Mutations in a minibinder against RNA polymerase III subunit RPC8

The target was DNA-directed RNA polymerase III subunit RPC8 from Chytridiomycetes.

Target sequence: MFILTLLRDNIRTHPSDFSKPRIESLTDELNKKYSNKILHNVGLCIRVWDILEASDEIVHMVQDGSSQAKVTFRMVVFRPFKGEIMTGKVASSHPTEGVRVTMDFFDDIIIPPSFLQAGSEYDEEEKVWVWKYEENDLYMDKDEPIRFRMEIEEFVDVGPVRDGVDEEKKVAPYSLVVSVAEPGLGLLSWWEG

Starting binder sequence: EITLKFLFDLLYKLKKKKFTKEELLKILDWAIEEYQKETDEEIKFALSEIIIEILRQIKKIEN

Folding the sequences together gives this model.
Amino acid sequence: MFILTLLRDNIRTHPSDFSKPRIESLTDELNKKYSNKILHNVGLCIRVWDILEASDEIVHMVQDGSSQAKVTFRMVVFRPFKGEIMTGKVASSHPTEGVRVTMDFFDDIIIPPSFLQAGSEYDEEEKVWVWKYEENDLYMDKDEPIRFRMEIEEFVDVGPVRDGVDEEKKVAPYSLVVSVAEPGLGLLSWWEG
Amino acid sequence: EITLKFLFDLLYKLKKKKFTKEELLKILDWAIEEYQKETDEEIKFALSEIIIEILRQIKKIEN
Repeated sequence: MFILTLLRDNIRTHPSDFSKPRIESLTDELNKKYSNKILHNVGLCIRVWDILEASDEIVHMVQDGSSQAKVTFRMVVFRPFKGEIMTGKVASSHPTEGVRVTMDFFDDIIIPPSFLQAGSEYDEEEKVWVWKYEENDLYMDKDEPIRFRMEIEEFVDVGPVRDGVDEEKKVAPYSLVVSVAEPGLGLLSWWEG
Repeated sequence: EITLKFLFDLLYKLKKKKFTKEELLKILDWAIEEYQKETDEEIKFALSEIIIEILRQIKKIEN
């Protein structure tokens, strides 16, 4: 779920960071730049792990005394692997798309209808998916804790976002297709004593 | 040595108490370090739940 990835970048530090150790200043700038950002074919960046190499500082072009260094570093990245068991909360139901799940820090998680429990149906009155299991109706209510298995990850190289475009048509740069189709998966309350 | 009991007690405290962003980031850094070192799958899963909860709470503070 949380992996290390190797990255290299040019990082600028400012004179206001003069009192800090160089490694701390570079780490702070890297965390500002990368934390909570999707890197294409990498995942969701969480935090810098360590700095492996930093070039000598180059004082660029400005009398403010800022410096620039080429930094090789490791980043902690959220990138679940296929088959990984995960938890989140039910966010919403849609009759054709299935059930959306949220982890709050990451929301692009979908359970398609084909990956719901066998016998699941969309209840048009409640506007919620329901697992009809024997004589029980087990609803997938919003905000319920849910356990799922990661099946497919998708990276999409998105272009610039234009103002005035319908927000509903935004394509997620990183999304997960997940399953609850096996015993022990689905709402935690379905399996708890 | 890290135990499941210690991790579940920590997770409970994270869910029940209010922490500042600075406190959460310190716990996050510790949990990530332990997660990368850990080989026991149950302990690694519990650490991932702690990391997820911290990230959830940081998101709420930033909103």

Nothing was measured; all structures and effects on binding were predicted by a model.

1. I52K replaced a helix 3 isoleucine that lay against target Met1, Phe2, Met103 and Phe105. By the model's reckoning, the variant was a weaker binder than the starting design, which remained the parent sequence. Lys52 hydrogen-bonded to target Thr87, including its backbone, but lost Met1 and Phe2, while binder Phe45 gained contact with Thr87. Here the new bonds apparently did not repay the lost nonpolar packing.

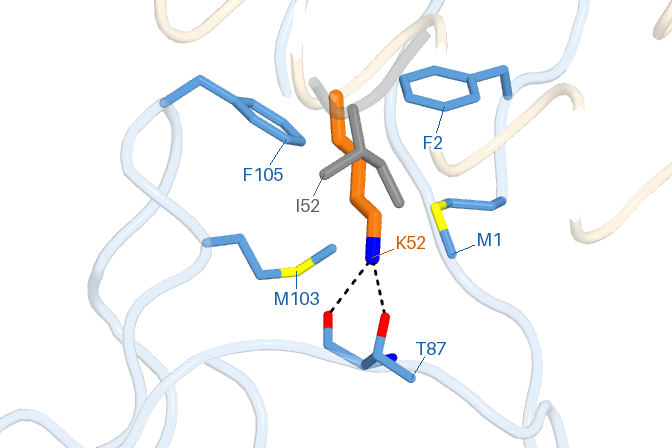
I52K, with the old side chain gray, the new one orange, and target Met1, Phe2, Thr87, Met103 and Phe105 blue. Dashes in these pictures mark polar contacts in a single prediction; the text counts only contacts that most of the models share.

2. Q36F changed a helix 2 glutamine that hydrogen-bonded to the backbone of target Phe2 and touched Leu4. With this mutation, the complex was predicted to form more readily, and the variant became the parent sequence. Phe36 nestled against target Phe2, Ile3, Leu4, Trp49 and Val76, and binder Tyr35 moved its hydrogen bond from the backbone of target Met1 to that of Phe2. Covering this hydrophobic strand surface with a ring probably outweighed the lost glutamine bond.

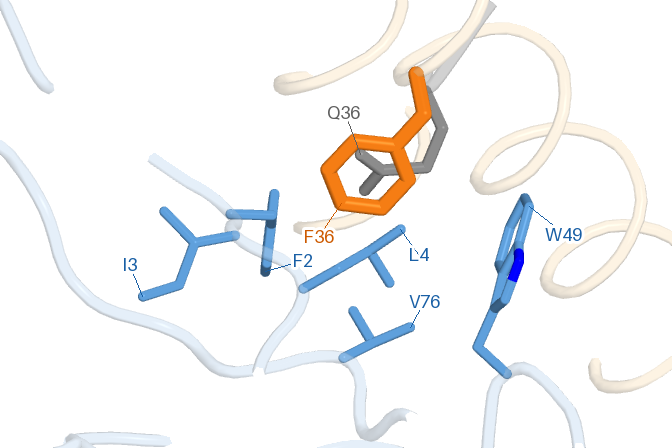
Q36F with target Phe2, Ile3, Leu4, Trp49 and Val76.

3. L11M/I32L/I52V/R56K spanned all three helices. Leu11 had no lasting target contact, Ile32 touched target Trp49 and Val76, Ile52 met target Met1, Phe2, Met103 and Phe105, and Arg56 formed a salt bridge with target Asp104. The model reported improved binding, and all four mutations entered the parent sequence. Met11 stayed off the interface, Leu32 kept only Val76, and Val52 kept Met103 and Phe105. Lys56 preserved the salt bridge, near the like charge of target Lys89. Binder Tyr35 and Lys59 gained hydrogen bonds to the backbones of target Met1 and Asp104, respectively. These may have helped, but no single mutation could be credited.

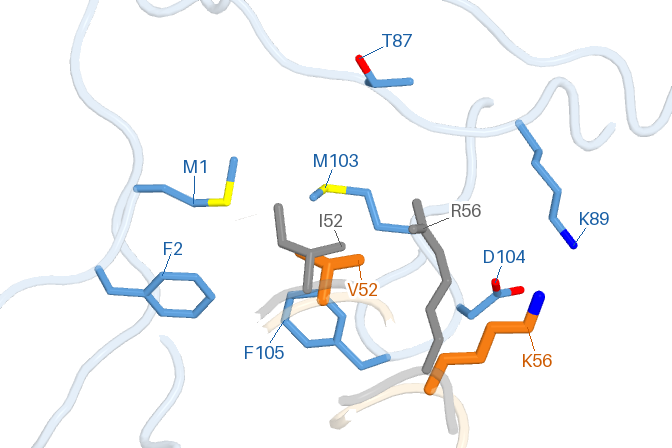
I52V/R56K with target Met1, Phe2, Thr87, Lys89, Met103, Asp104 and Phe105.

4. E22K reversed a charge on helix 2, where the glutamate had no consistent target partner. Predicted recognition of the target roughly equalled that of the parent sequence, which was retained. Lys22 found no partner either, probably explaining the indifference.

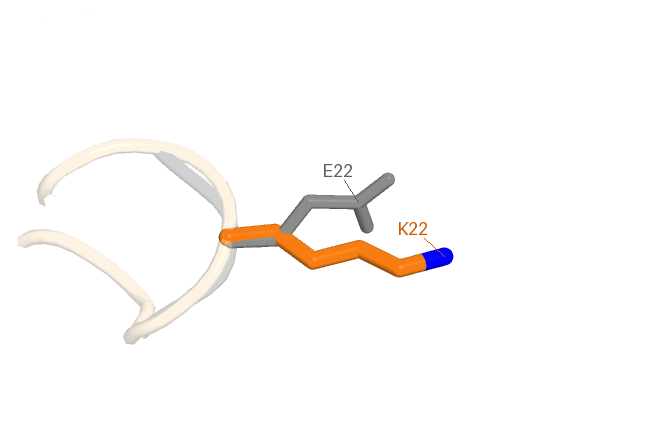
E22K, with no target residue near enough to draw.

5. L25E/L32M/Y35F/V52E altered helices 2 and 3. Leu25 had rested on target Arg47, Leu32 on Val76, and Val52 on Met103 and Phe105; Tyr35 had hydrogen-bonded to the backbone of target Met1 and Phe2. In this model, the mutations appeared to leave the binder far worse at binding, and they were dropped. Glu25 only grazed Arg47, and Phe35 still touched Phe2 but lacked the hydroxyl for hydrogen bonding. Met32 added target Phe2 and Trp49, while Glu52 set a carboxylate against valine's nonpolar partners. The lost bonds, lost packing and poorly accommodated charge were all plausible causes.

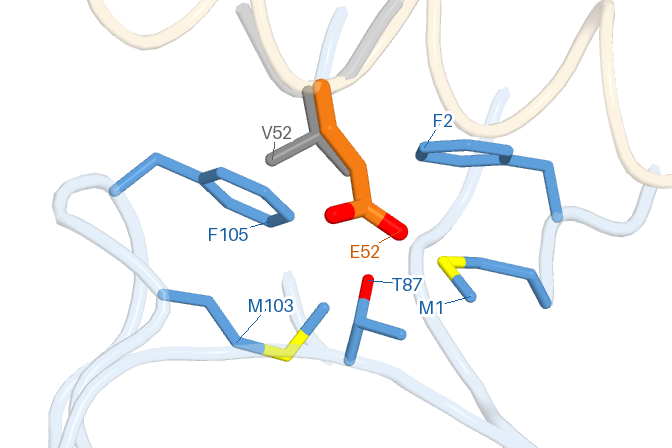
V52E with target Met1, Phe2, Thr87, Met103 and Phe105.

6. F8S/E22K/E34D/E62D changed residues across all three helices, of which only Glu62 even brushed the target, at Asn36. Following these mutations, the modelled complex was about equally stable, and the parent sequence stood. None of the new residues held a target contact, although binder Leu32 gained one with target Trp49. These positions seemed peripheral to binding.

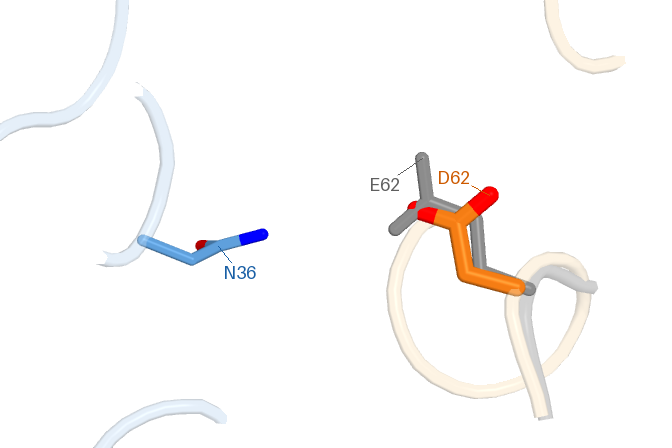
E62D with target Asn36.

7. V52K replaced the helix 3 valine lying against target Met103 and Phe105. By the model's reckoning, the variant was about as good a binder as the parent sequence, and it was not adopted. Lys52 kept both contacts, added target Met1 and hydrogen-bonded to Thr87. Unlike in step 1, there was no Met1 or Phe2 contact to lose, which may be why lysine was tolerated.

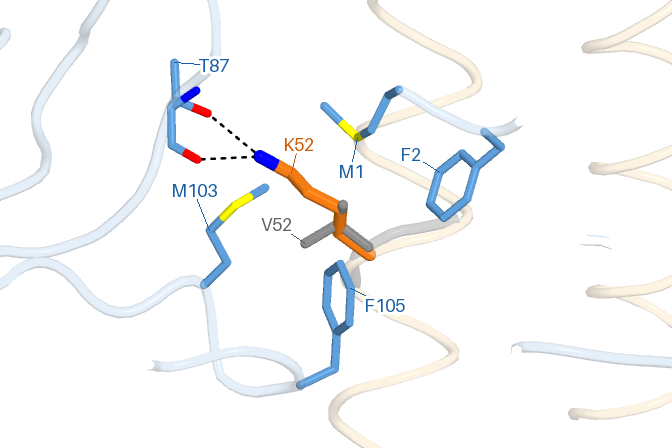
V52K with target Met1, Phe2, Thr87, Met103 and Phe105.

8. E23Q neutralized a helix 2 glutamate with no regular target contact. The complex was expected to form about as readily, so the parent sequence stayed. Gln23 also lay outside the interface, where this charge presumably mattered little.

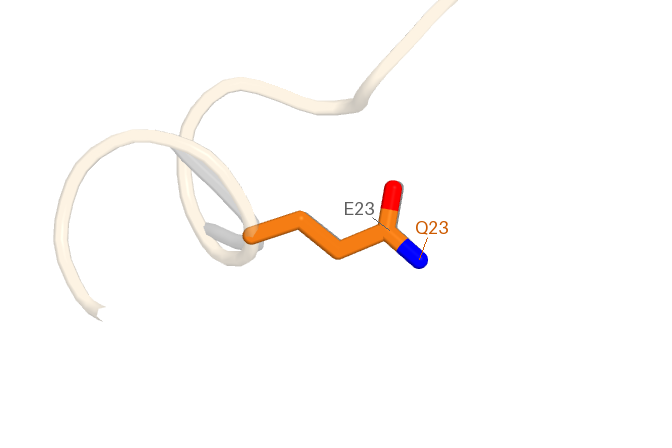
E23Q, with no target residue within drawing distance.

9. L32Y/E49D/K59N/E62P changed Leu32 on helix 2, which touched target Val76, and three helix 3 residues. Glu49 and Glu62 had skimmed target Thr87 and Asn36, respectively, and Lys59 had bonded to the backbone of target Asp104. The model reported greatly impaired binding, and the set was discarded. Tyr32 reached target Phe2, Arg47, Trp49 and Val76, Asn59 kept the backbone bond, and Asp49 and Pro62 had no stable partners. Binder Val52 gained target Phe2, but Leu25 lost target Arg47 and Leu55 lost target Ile46. The bulky tyrosine may have displaced its neighbors, or proline may have disturbed the helix end.

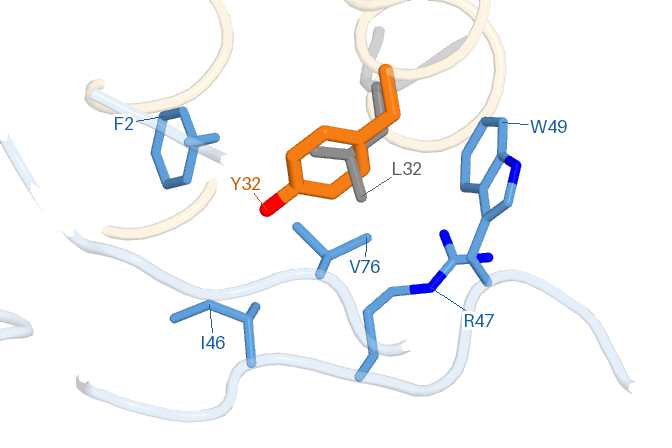
L32Y with target Phe2, Ile46, Arg47, Trp49 and Val76.

10. F8S removed a helix 1 ring that had no sustained target contact. Predicted recognition was about equal to that of the parent sequence, which kept Phe8. Ser8 also stayed off the target, suggesting, like step 6, that binding did not depend on this ring.

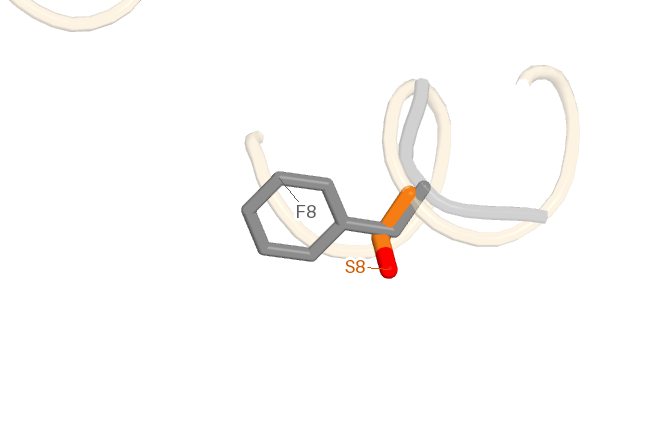
F8S, with no target residue close enough to show.

11. D29W/L32I/F45M/L55I affected both interface helices. On helix 2, Asp29 had formed a salt bridge with target Arg47, and Leu32 had touched target Val76. On helix 3, Phe45 had grazed target Ile85 and Thr87, and Leu55 had sat against target Phe2, Ile46 and Phe105. In this model, the binder appeared far worse at binding, and the parent sequence was kept. Trp29 left Arg47 for target Val48 and Trp49, Ile32 added Trp49, Met45 settled on Ile85, and Ile55 retained leucine's partners. Binder Phe36 lost target Trp49 and Val76, and binder Lys59 lost its backbone bond. The missing salt bridge and disturbed Phe36 packing were likely contributors, though neither was isolated.

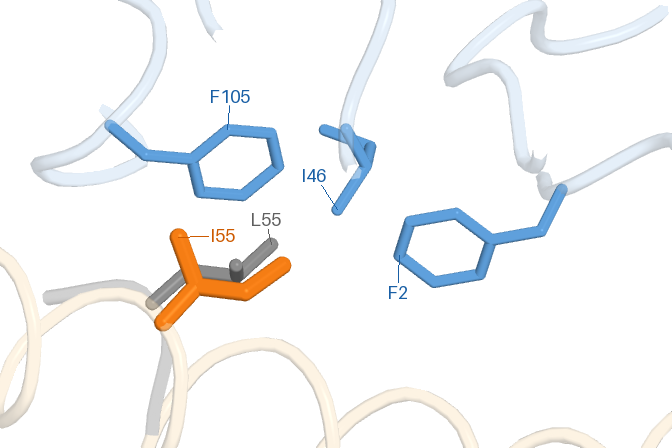
L55I with target Phe2, Ile46 and Phe105.

12. E49Q replaced a helix 3 glutamate in marginal contact with target Thr87. Following the mutation, the computed complex was about equally stable, leaving the parent sequence unchanged. Gln49 hydrogen-bonded to Thr87, perhaps merely replacing bonds to water.

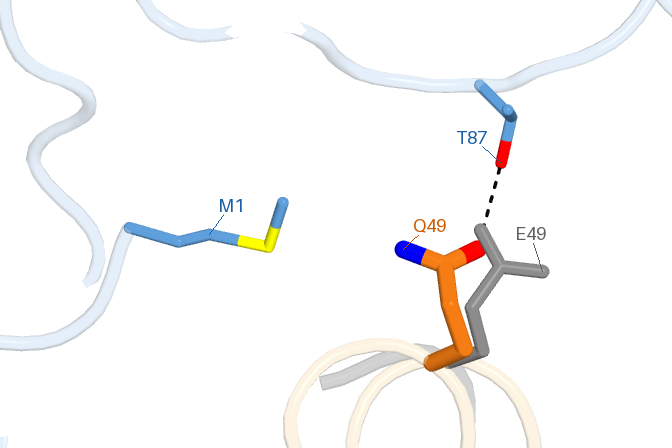
E49Q with target Met1 and Thr87.

13. E33D/F36Y/I51Q/L55M changed two residues each on helices 2 and 3. Glu33 had touched target Trp49, and Phe36 had covered the hydrophobic patch from step 2. Ile51 had met target Phe2, and Leu55 target Phe2, Ile46 and Phe105. By the model's reckoning, the variant was a far weaker binder, and it was set aside. It could not be placed reliably on the target, so contacts offered no explanation. Added polarity at binder positions 36 and 51 was one possible cause.

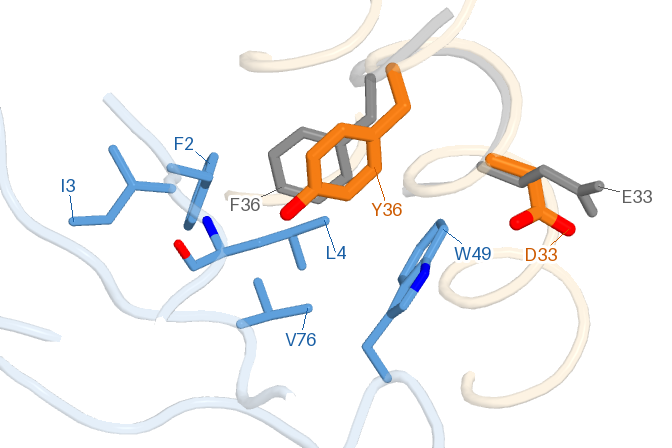
F36Y/E33D, overlaid on the parent sequence's pose, with target Phe2, Ile3, Leu4, Trp49 and Val76.

14. V52I restored the original helix 3 residue where valine touched target Met103 and Phe105. The complex was predicted to form about as readily, and valine stayed. Ile52 added target Met1 without evident benefit, suggesting that I52V alone did not explain the gain in step 3.

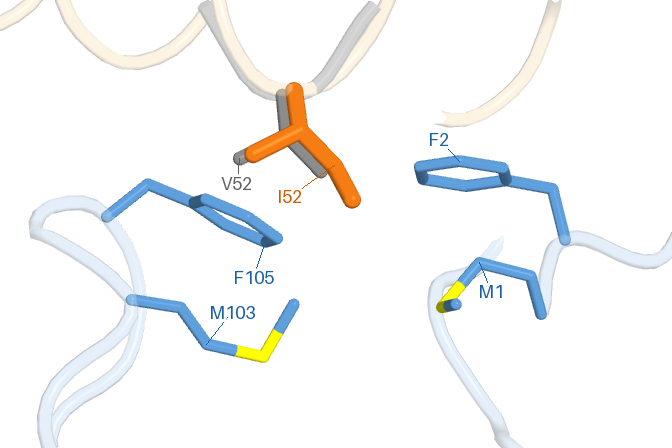
V52I with target Met1, Phe2, Met103 and Phe105.

15. E49D shortened the helix 3 glutamate that brushed target Thr87. The model reported essentially unaltered binding, and the parent sequence stood. Asp49 lost that faint, apparently dispensable contact, making this mutation an unlikely sole cause of the decline in step 9.

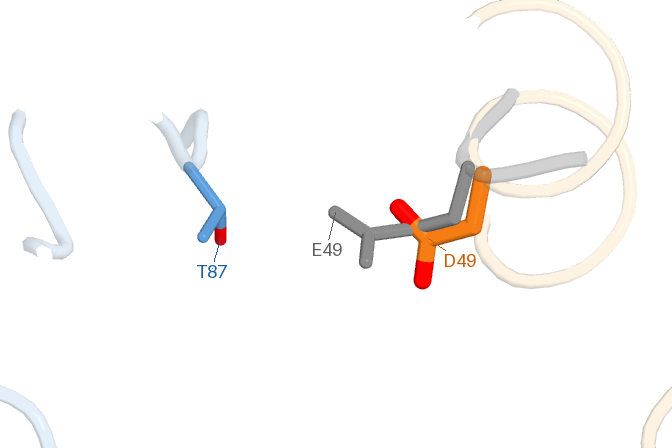
E49D with target Thr87.

16. E62K reversed a charge near the end of helix 3, where glutamate scarcely reached target Asn36. Predicted recognition roughly matched that of the parent sequence, which was retained. Lys62 touched Asn36 just as lightly, probably too little for its charge to matter.

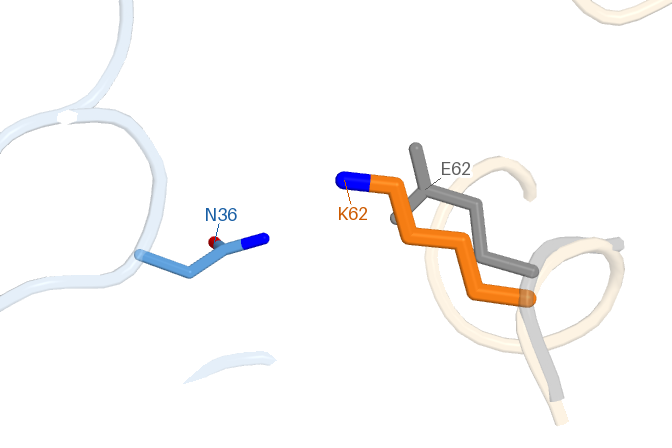
E62K with target Asn36.

17. L25F/E33Q/S48A/E49Q changed helix 2 residues lying against target Arg47 and Trp49, and helix 3 residues touching target Met1 and, faintly, Thr87. Following these mutations, the modelled complex was about equally stable, and none was carried forward. Phe25, Gln33 and Ala48 kept their predecessors' partners, while Gln49 grazed Met1 and Thr87. The preserved packing probably accounted for the tolerance.

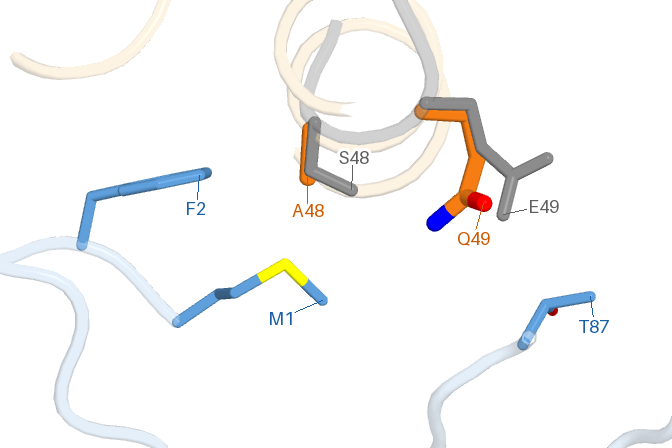
S48A/E49Q with target Met1, Phe2 and Thr87.

The best design was the parent sequence from step 3, carrying L11M/I32L/Q36F/I52V/R56K. It was predicted to bind far better than the start, with a confidently modelled interface.

Final binder sequence: EITLKFLFDLMYKLKKKKFTKEELLKILDWALEEYFKETDEEIKFALSEIIVEILKQIKKIEN

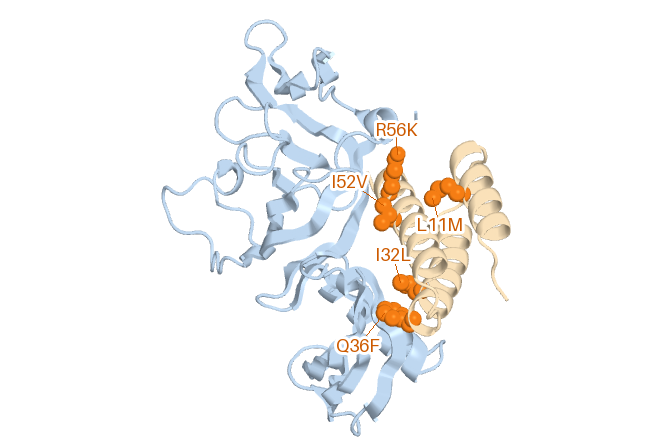
The final complex, with the target pale blue, the binder pale orange, and side chains that differ from the start as orange spheres.

The predictions favored a hydrophobic face on binder helices 2 and 3, centered on target Phe2. Phenylalanine at binder position 36 was the only individually demonstrated gain. Nonpolar Leu32, Ile51 and Leu55 extended that face over target Val76, Phe2, Ile46 and Phe105. In the final background, binder position 52 accepted valine, isoleucine or lysine against target Met103 and Phe105.

Around this core, the favored design paired Asp29 and Leu25 with target Arg47, Lys56 and Lys59 with target Asp104, and the Tyr35 hydroxyl with the target's N-terminal backbone. Single mutations at binder positions 8, 22, 23, 49 and 62 made little predicted difference. The predictions disfavored combinations that removed the Asp29 charge or Tyr35 hydroxyl, put acids at 25 and 52, placed tyrosine at 32, or added polarity at 36 and 51, though none of these changes was tested alone.